Design review of a minibinder against the YkuI C-terminal domain-containing protein

The target is the YkuI C-terminal domain-containing protein from Halalkalibacter wakoensis.

Target sequence: MESQFTLTNELTTQLKQTMKTISPDDTFDEMIRKVATDCDRYAFRIYVCDAEGFQQSSNAEKSQDNKWVLIEEGRFKNWSWRPYFLENIVRMNIEKRGFLSDLYTDIERDERIRTYSYPITDNLFLFLDIPYNYLFEQEGLL

Starting binder sequence: MDEDDRRRIRLDPAQKRRFLAIVRRLLLEAVRRPEGYSEEQIALMLRIIFRLARRLGVPPEEIERIIEEVR

Here is the predicted structure of the unmutated complex.
């Protein structure tokens, strides 16, 4: 879909730039705070997992006040069961680039979302959860 | 979090069907692409699929069945 293509390109461009600001000394929580700042208009939840789906960071989550908070509860849980995970991990490892998932239902929000995945290393991946209505608002459909 | 909590992932039937449908789609794309995936890329894809299937409690026989079907 052209709208998904444009969003994927914008996210890829932004994350390439943001990764240049990440220090080797940054913790994963420091990394996701920087990502949250740079991707504020795209995402509402950001986290890092390894290739088997074990979360390595806290969740950076955008509150109703549009402020980012770190929530540690998700750390060390496994997300490999999520609809996008297998496909995005496979594609990222083969094509060495980020991927935007199709819409799926988020269990926590009971809403449809997309997840953009970005390879940090061969075994570490960044995940940005994007609201259902982002594309519609960008296209003027909502 | 202890090791048992990190290893206790169980798919309900709908999640398992979705996982297997994605496996089938990925393997079909690998075989039917005009340029194709290299043998190394296919091996990597299969390793990831089997690793995640094991993590999620999907029997390897079900993955093997899909592989035979797409060959």
């Amino acid at each position: 879909m052209e709208s998904q293509f444009t969003l994927t390109n914008e996210l890829t461009t932004q994350l390439k730039q943001t990764m240049k600001t990440i220090s080797p000394d940054d913790t994963f929580d420091e990394m996701i705070r920087k990502v949250a700042t740079d991707c504020d208009r795209y995402a509402f939840r950001i986290y890092v997992c390894d290739a088997e789906g074990f979360q390595q960071s806290s969740n950076a989550e955008k509150s109703q006040d549009n402020k980012w908070v770190l929530i540690e509860e998700g750390r060390f849980k496994n997300w490999s069961w999520r609809p996008y995970f297998l496909e995005n991990i496979v594609r990222m490892n083969i094509e060495k680039r980020g991927f935007l998932s199709d819409l799926y239902t988020d269990i926590e929000r009971d809403e449809r979302i997309r997840t953009y995945s970005y390879p940090i290393t061969d075994n570490l991946f960044l995940f940005l959860d994007i609201p259902y209505n982002y594309l519609f608002e960008q296209e003027g459909l909502l | 979090m202890d090791e048992d909590d990190r290893r206790r992932i169980r798919l309900d039937p709908a999640q398992k069907r979705r996982f297997l449908a994605i496996v089938r789609r990925l393997l079909l794309e690998a075989v039917r692409r005009p340029e194709g995936y290299s043998e190394e890329q296919i091996a990597l894809m299969l390793r990831i699929i089997f690793r995640l299937a094991r993590r999620l409690g999907v029997p390897p026989e079900e993955i093997e069945r899909i592989i035979e079907e797409v060959r």

All structures and binding effects here are computational predictions, not experimental measurements.

In the R18H+R25K+P59A variant, the binder's predicted hold on the target is stronger. In binder helix 2, H18 keeps the arginine's contact with target P83 and adds a hydrogen bond to its backbone, a plausible source of the gain. K25 preserves the salt bridge to target E87, though near the like charge of target R91. Loop position 59 makes no steady contact either way. All three substitutions carry forward into the incumbent, the best design so far.

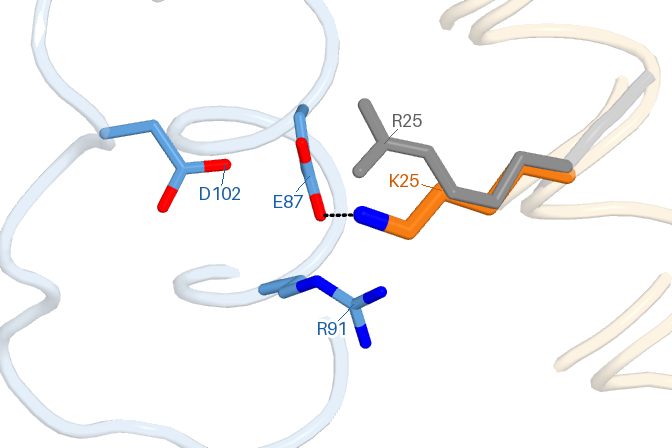
R25K beside target E87, R91 and D102, with the old side chain gray, the new one orange and target residues blue. Dashes in these pictures mark polar contacts in a single prediction; the text counts only contacts that most of the models share.

Q15E+L56N+G57S is a probable improvement in the prediction. In binder helix 3, N56 replaces leucine's nonpolar contact with target S80 by a hydrogen bond and still lies against target W81. E15, in helix 2, rests on W81 where glutamine only grazed it, while loop residue S57 makes no steady contact. Binder R7 also reaches target F54. A better fit around S80 and W81 may explain the gain, and this variant becomes the incumbent.

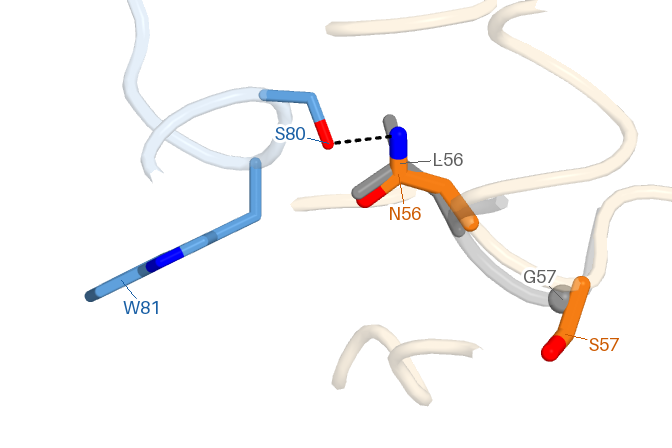
L56N and G57S with target S80 and W81.

R7M+I49T+R55S is predicted to bind more loosely than the incumbent. Binder R55, in helix 3, forms a salt bridge with target E52 and lies along target F54 and N78; the short, neutral serine loses all of this, the likeliest cause. M7 still meets F54 from helix 1, and position 49 remains marginal.

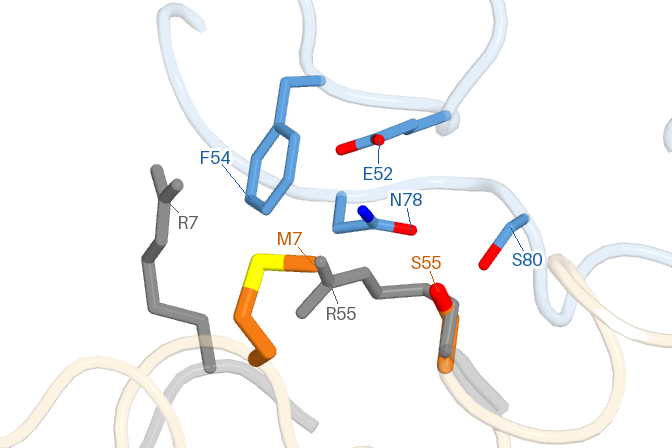
R55S and R7M with target E52, F54, N78 and S80.

The computed call on R7P+I22T+R55Q is unfavorable. Binder Q55 retains target F54 and N78 but not the bridge to target E52, suggesting that length without charge is insufficient. P7 also withdraws to the edge of F54 and may disturb helix 1, while T22 keeps isoleucine's contacts with target L86 and E87.

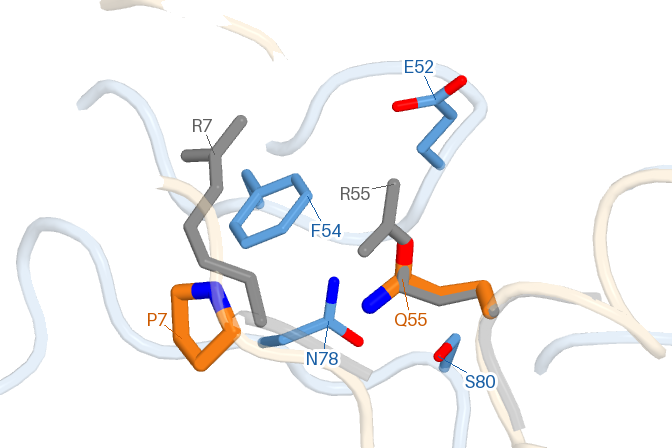
R55Q and R7P with target E52, F54, N78 and S80.

After L26E+Q41E+I49L, the binder is expected to hold on far more loosely than the incumbent. Binder L26, in helix 2, covers target E87 and V90. Glutamate gives up V90 for a salt bridge to target R91, and binder K25 loses its bridge to E87. A charge probably suits this partly nonpolar site poorly, even though L49 picks up V90 and E41 stays on target I94.

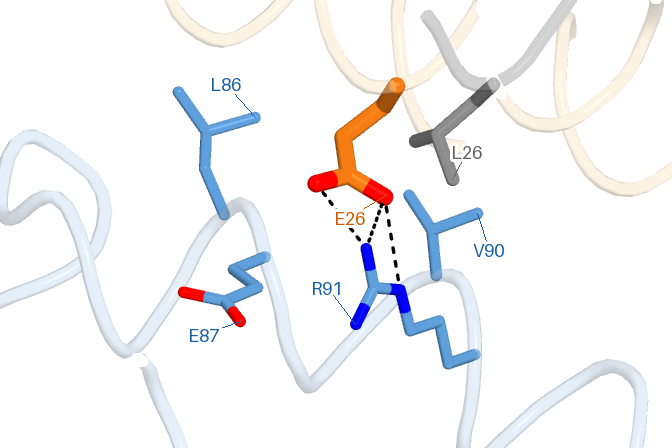
L26E with target L86, E87, V90 and R91.

In the R7Y+R55F+N56A variant, the modelled grip is much weaker. Binder Y7 and F55 both meet target F54, but F55 loses target E52 and N78, and A56 is too short to hold target S80 or W81. Aromatic contact apparently cannot replace these polar interactions.

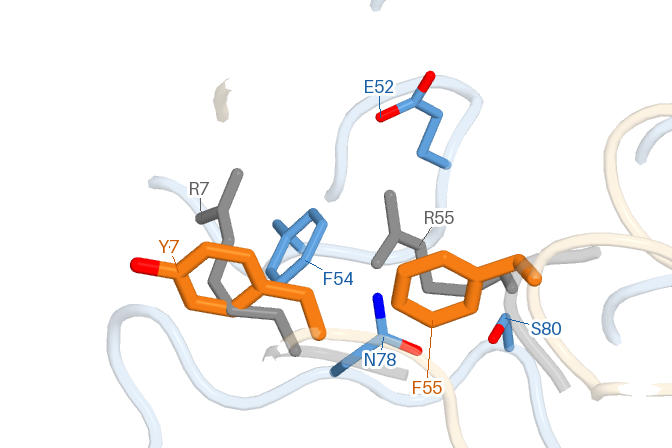
R55F and R7Y with target E52, F54, N78 and S80.

R7M+L26E+Q41K is a probable large impairment in the model. Binder E26 again trades target V90 for a bridge to R91, this time sitting near the like charge of target E87. M7 and K41 keep their positions' contacts with target F54 and I94. The recurrence with different partners points toward L26E.

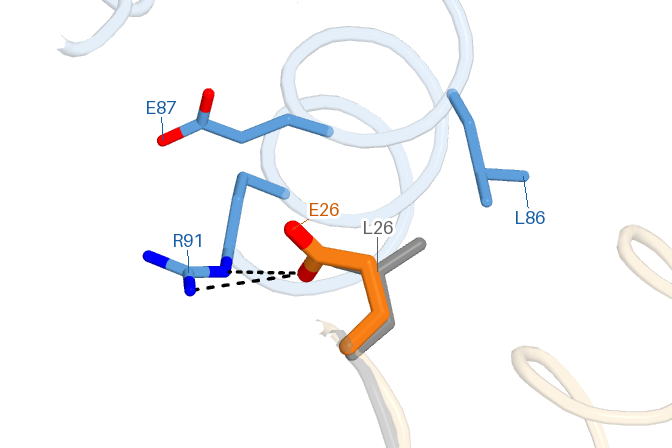
L26E with target L86, E87 and R91, the old binder laid onto the new pose.

F19G+M45L+I49V comes out looser than the incumbent in the prediction. Glycine removes the ring that binder helix 2 sets against target L86, and tends to destabilize helices. In helix 3, L45 keeps target V90 and adds I94, while V49 stays peripheral. Contacts around target W81 rearrange, perhaps in response to the missing ring.

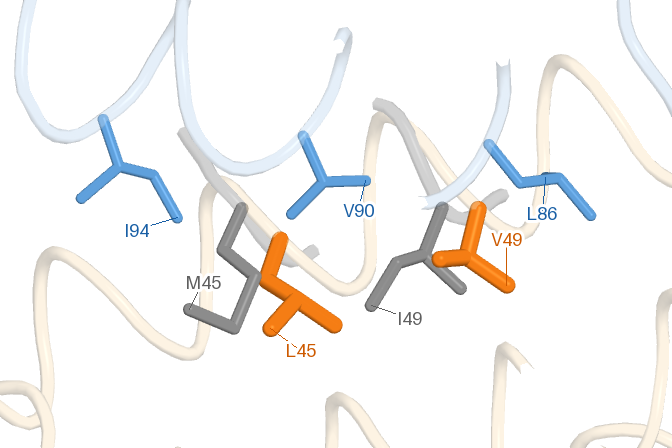
M45L and I49V with target L86, V90 and I94.

For I9Q+L26D+E29M, the computed verdict is strongly unfavorable. Binder loop residue I9 lies against target N78 and W81; glutamine hydrogen-bonds to N78 but leaves the tryptophan. D26 only skims target L86, E87 and V90, and M29 forfeits the salt bridge to target R91. Each loss could contribute.

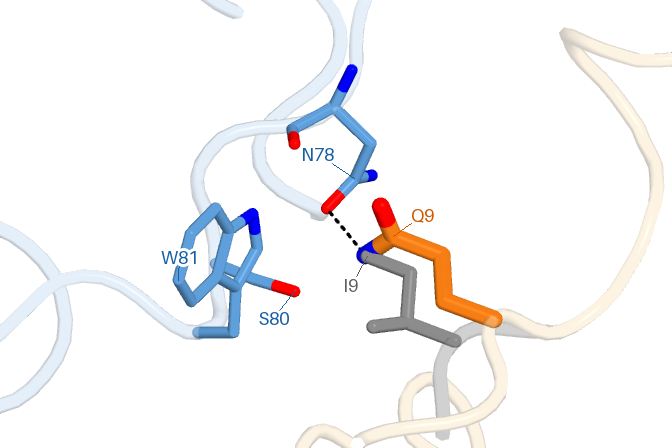
I9Q with target N78, S80 and W81.

With I9E+E15K+Q41E, the binder is predicted to hold less tightly than the incumbent. Binder E9 makes no steady contact, whereas K15 stays on target W81 and E41 on target I94. The lost nonpolar cover from I9 is the most evident explanation.

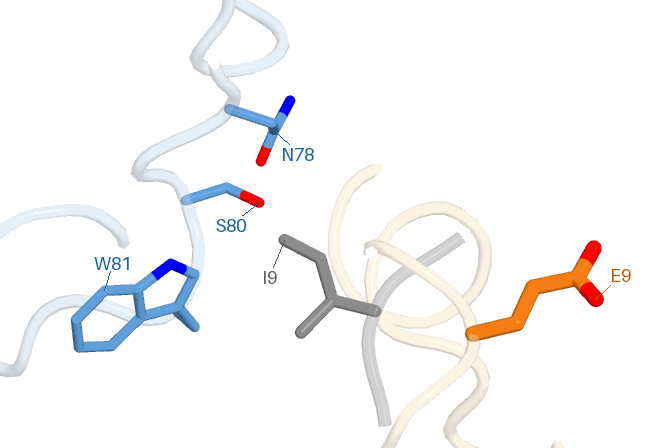
I9E with target N78, S80 and W81.

The I9L+Y37R+L52K variant has a much weaker predicted hold. Binder L52, in helix 3, nestles against target E52, F85 and L86. Lysine keeps L86 and hydrogen-bonds to the backbone of target A51, but abandons the others, probably a poor exchange at a hydrophobic site. L9 slips off target W81, so shape may matter there too. Loop residue R37 keeps target I94 and adds a bridge to target E95, without rescuing the variant.

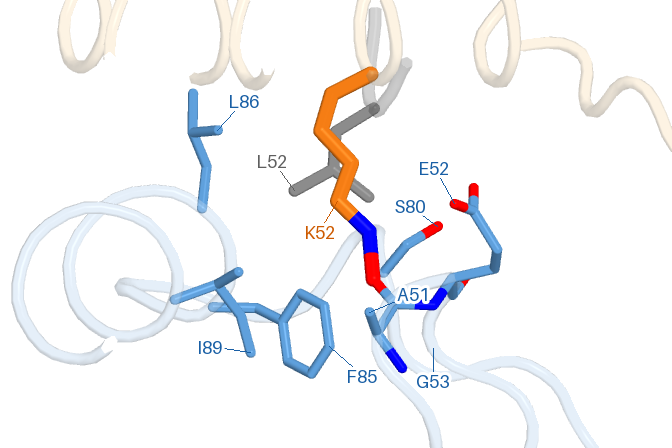
L52K with target A51, E52, S80, F85, L86 and I89.

I9V+L52F+N56L is a probable impairment by prediction. Binder V9 keeps target W81 but loses N78, and L56 gives up the hydrogen bond to target S80. F52 leaves target E52 and extends to S80 and I89, but its broader contact apparently does not offset these losses.

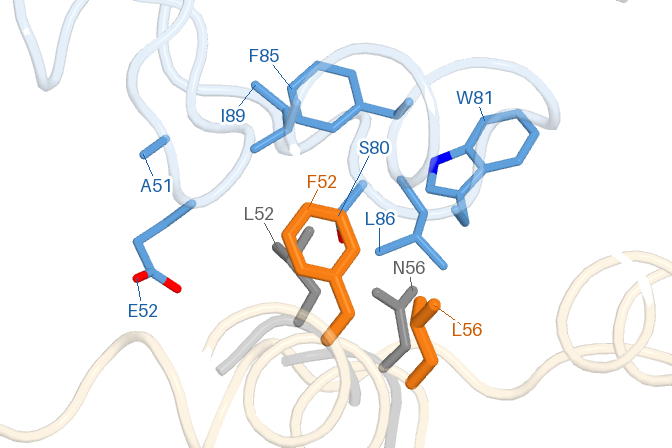
L52F and N56L with target E52, S80, W81, F85, L86 and I89.

R7I+L26K+I48L is computed to be far looser than the incumbent, and the model cannot place it reliably. In the incumbent, binder L26 and helix 3 residue I48 both rest on target V90, so disturbing them together could be costly. There are no dependable new contacts to test that idea.

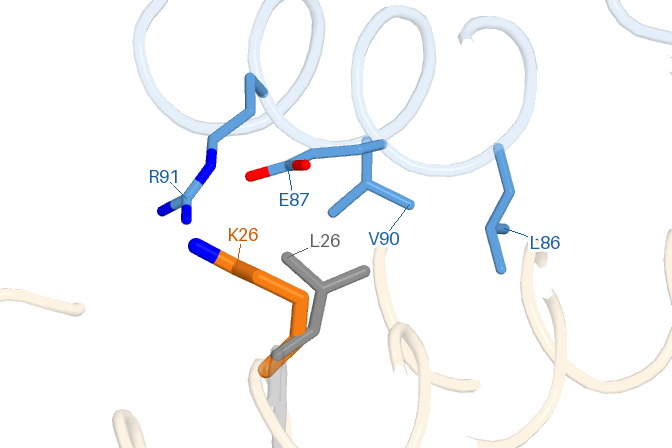
L26K with target L86, E87, V90 and R91, the variant laid onto the earlier design's pose.

The predicted effect of F19Y+R51A+L52F is strongly unfavorable. Binder Y19 still meets target L86, A51 loses the arginine's contact with target E52, and F52 spreads from target A51 to I89. Binder H18 loses its backbone hydrogen bond to target P83. Crowding by the larger rings is possible, but the contacts do not explain so large a drop.

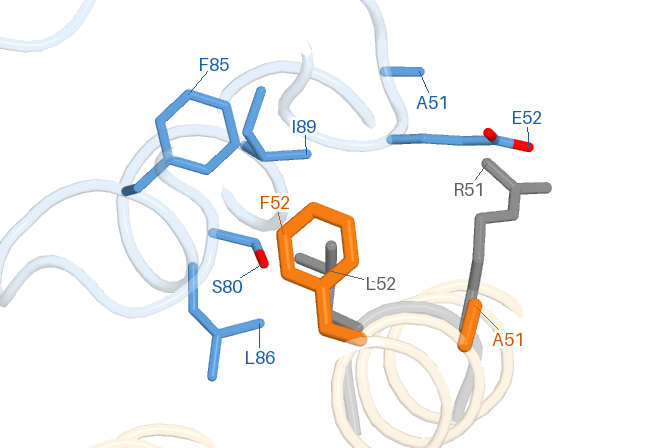
L52F and R51A with target A51, E52, S80, F85, L86 and I89.

After K25V+E29H+R51L, the binder is expected to hold about as tightly as the incumbent, which stays in place. Binder V25 loses both the bridge to target E87 and the proximity to like-charged R91, effects that may offset each other. H29 replaces the salt bridge to R91 with a hydrogen bond, and L51 still leans on target E52.

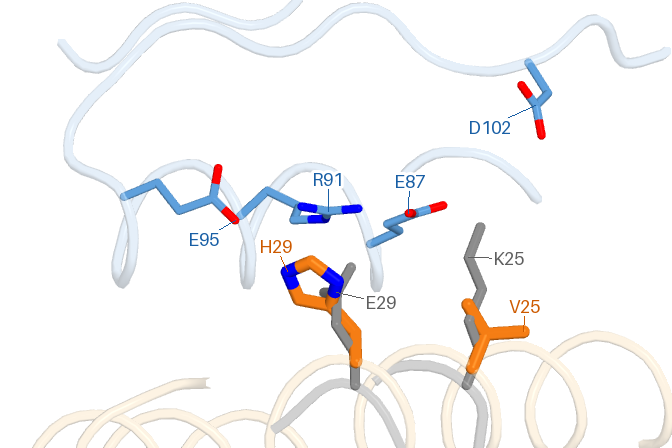
E29H and K25V with target E87, R91, E95 and D102.

In the R7Y+I48M+R55K variant, the computed hold is far weaker. Despite its charge, binder K55 keeps only target F54, losing N78 and the bridge to E52. Arginine's reach and broad guanidinium group may therefore matter. Y7 stays on F54, and M48 adds target I89 to V90 and N93, though neither can be cleared of blame.

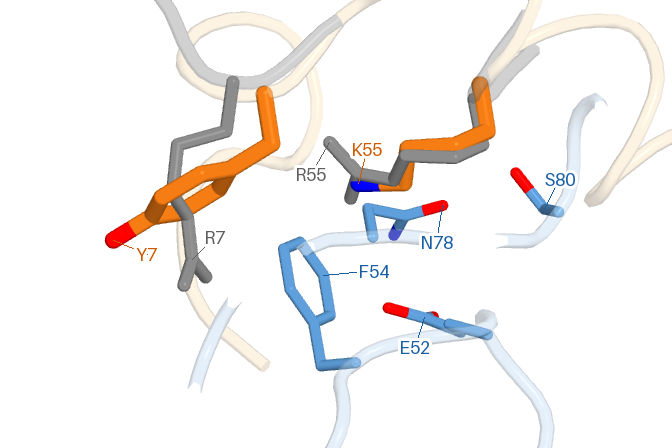
R55K and R7Y with target E52, F54, N78 and S80.

R7M+E29D+L52V is a probable wash in the prediction and is not carried forward. Binder M7 keeps target F54, D29 keeps the bridge to target R91, and V52 retains target F85 and L86 while releasing E52. The chemistry that counts seems to survive, which also makes R7M an unlikely cause of the earlier losses.

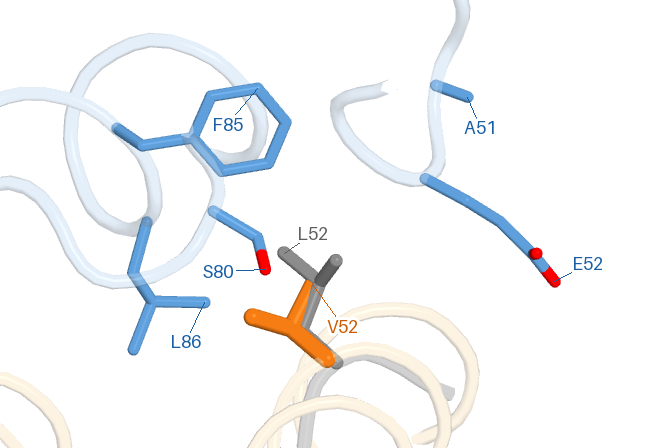
L52V with target A51, E52, S80, F85 and L86.

V23N+L26V+R55E is predicted to be far looser than the incumbent, with no trustworthy bound structure. Binder E55 would put an acid where arginine paired with target E52, V26 shortens the side chain covering target V90, and N23 brings polarity near target L86. These explanations rest on the incumbent's geometry alone.

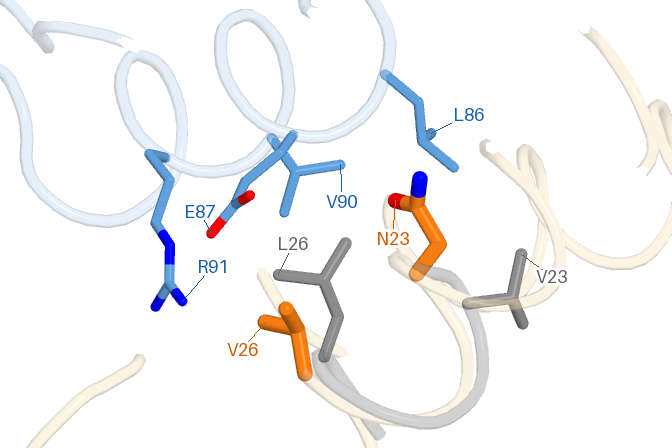
L26V and V23N with target L86, E87, V90 and R91, the variant laid onto the earlier design's pose.

The best design overall is Q15E+R18H+R25K+L56N+G57S+P59A. It is predicted to bind far better than the start, with a confidently modelled interface.

Final binder sequence: MDEDDRRRIRLDPAEKRHFLAIVRKLLLEAVRRPEGYSEEQIALMLRIIFRLARRNSVAPEEIERIIEEVR

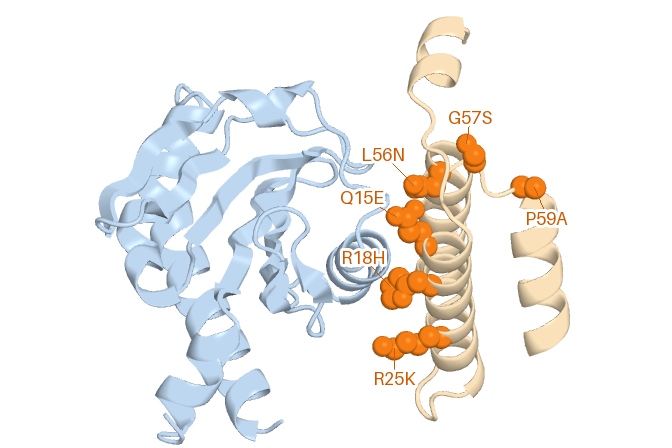
The whole final complex, with the target pale blue, the binder pale orange and side chains that differ from the start as orange spheres.

The predictions favor nonpolar cover of target F85, L86 and V90, flanked by specific polar contacts. Because substitutions came in groups, each preference is an inference. Binder position 26 favors leucine: every variant with a charge or valine there falls sharply. Position 52 suits leucine or valine, whereas lysine and phenylalanine appear only in poorer variants. F19 and I48 are best retained, as is I9 against target N78 and W81.

Among the polar contacts, the predictions favor arginine at binder position 55, spanning target E52, F54 and N78; no replacement matches it, even lysine. They also favor N56 hydrogen-bonding to target S80, H18 at the backbone of target P83, and an acid or histidine at position 29 facing target R91. Binder positions 7, 25 and 51 show some latitude, accepting methionine, valine and leucine respectively. The main things to avoid are trading hydrophobic contact for a new salt bridge and assuming that a bulkier side chain will improve predicted binding because it touches more of the target.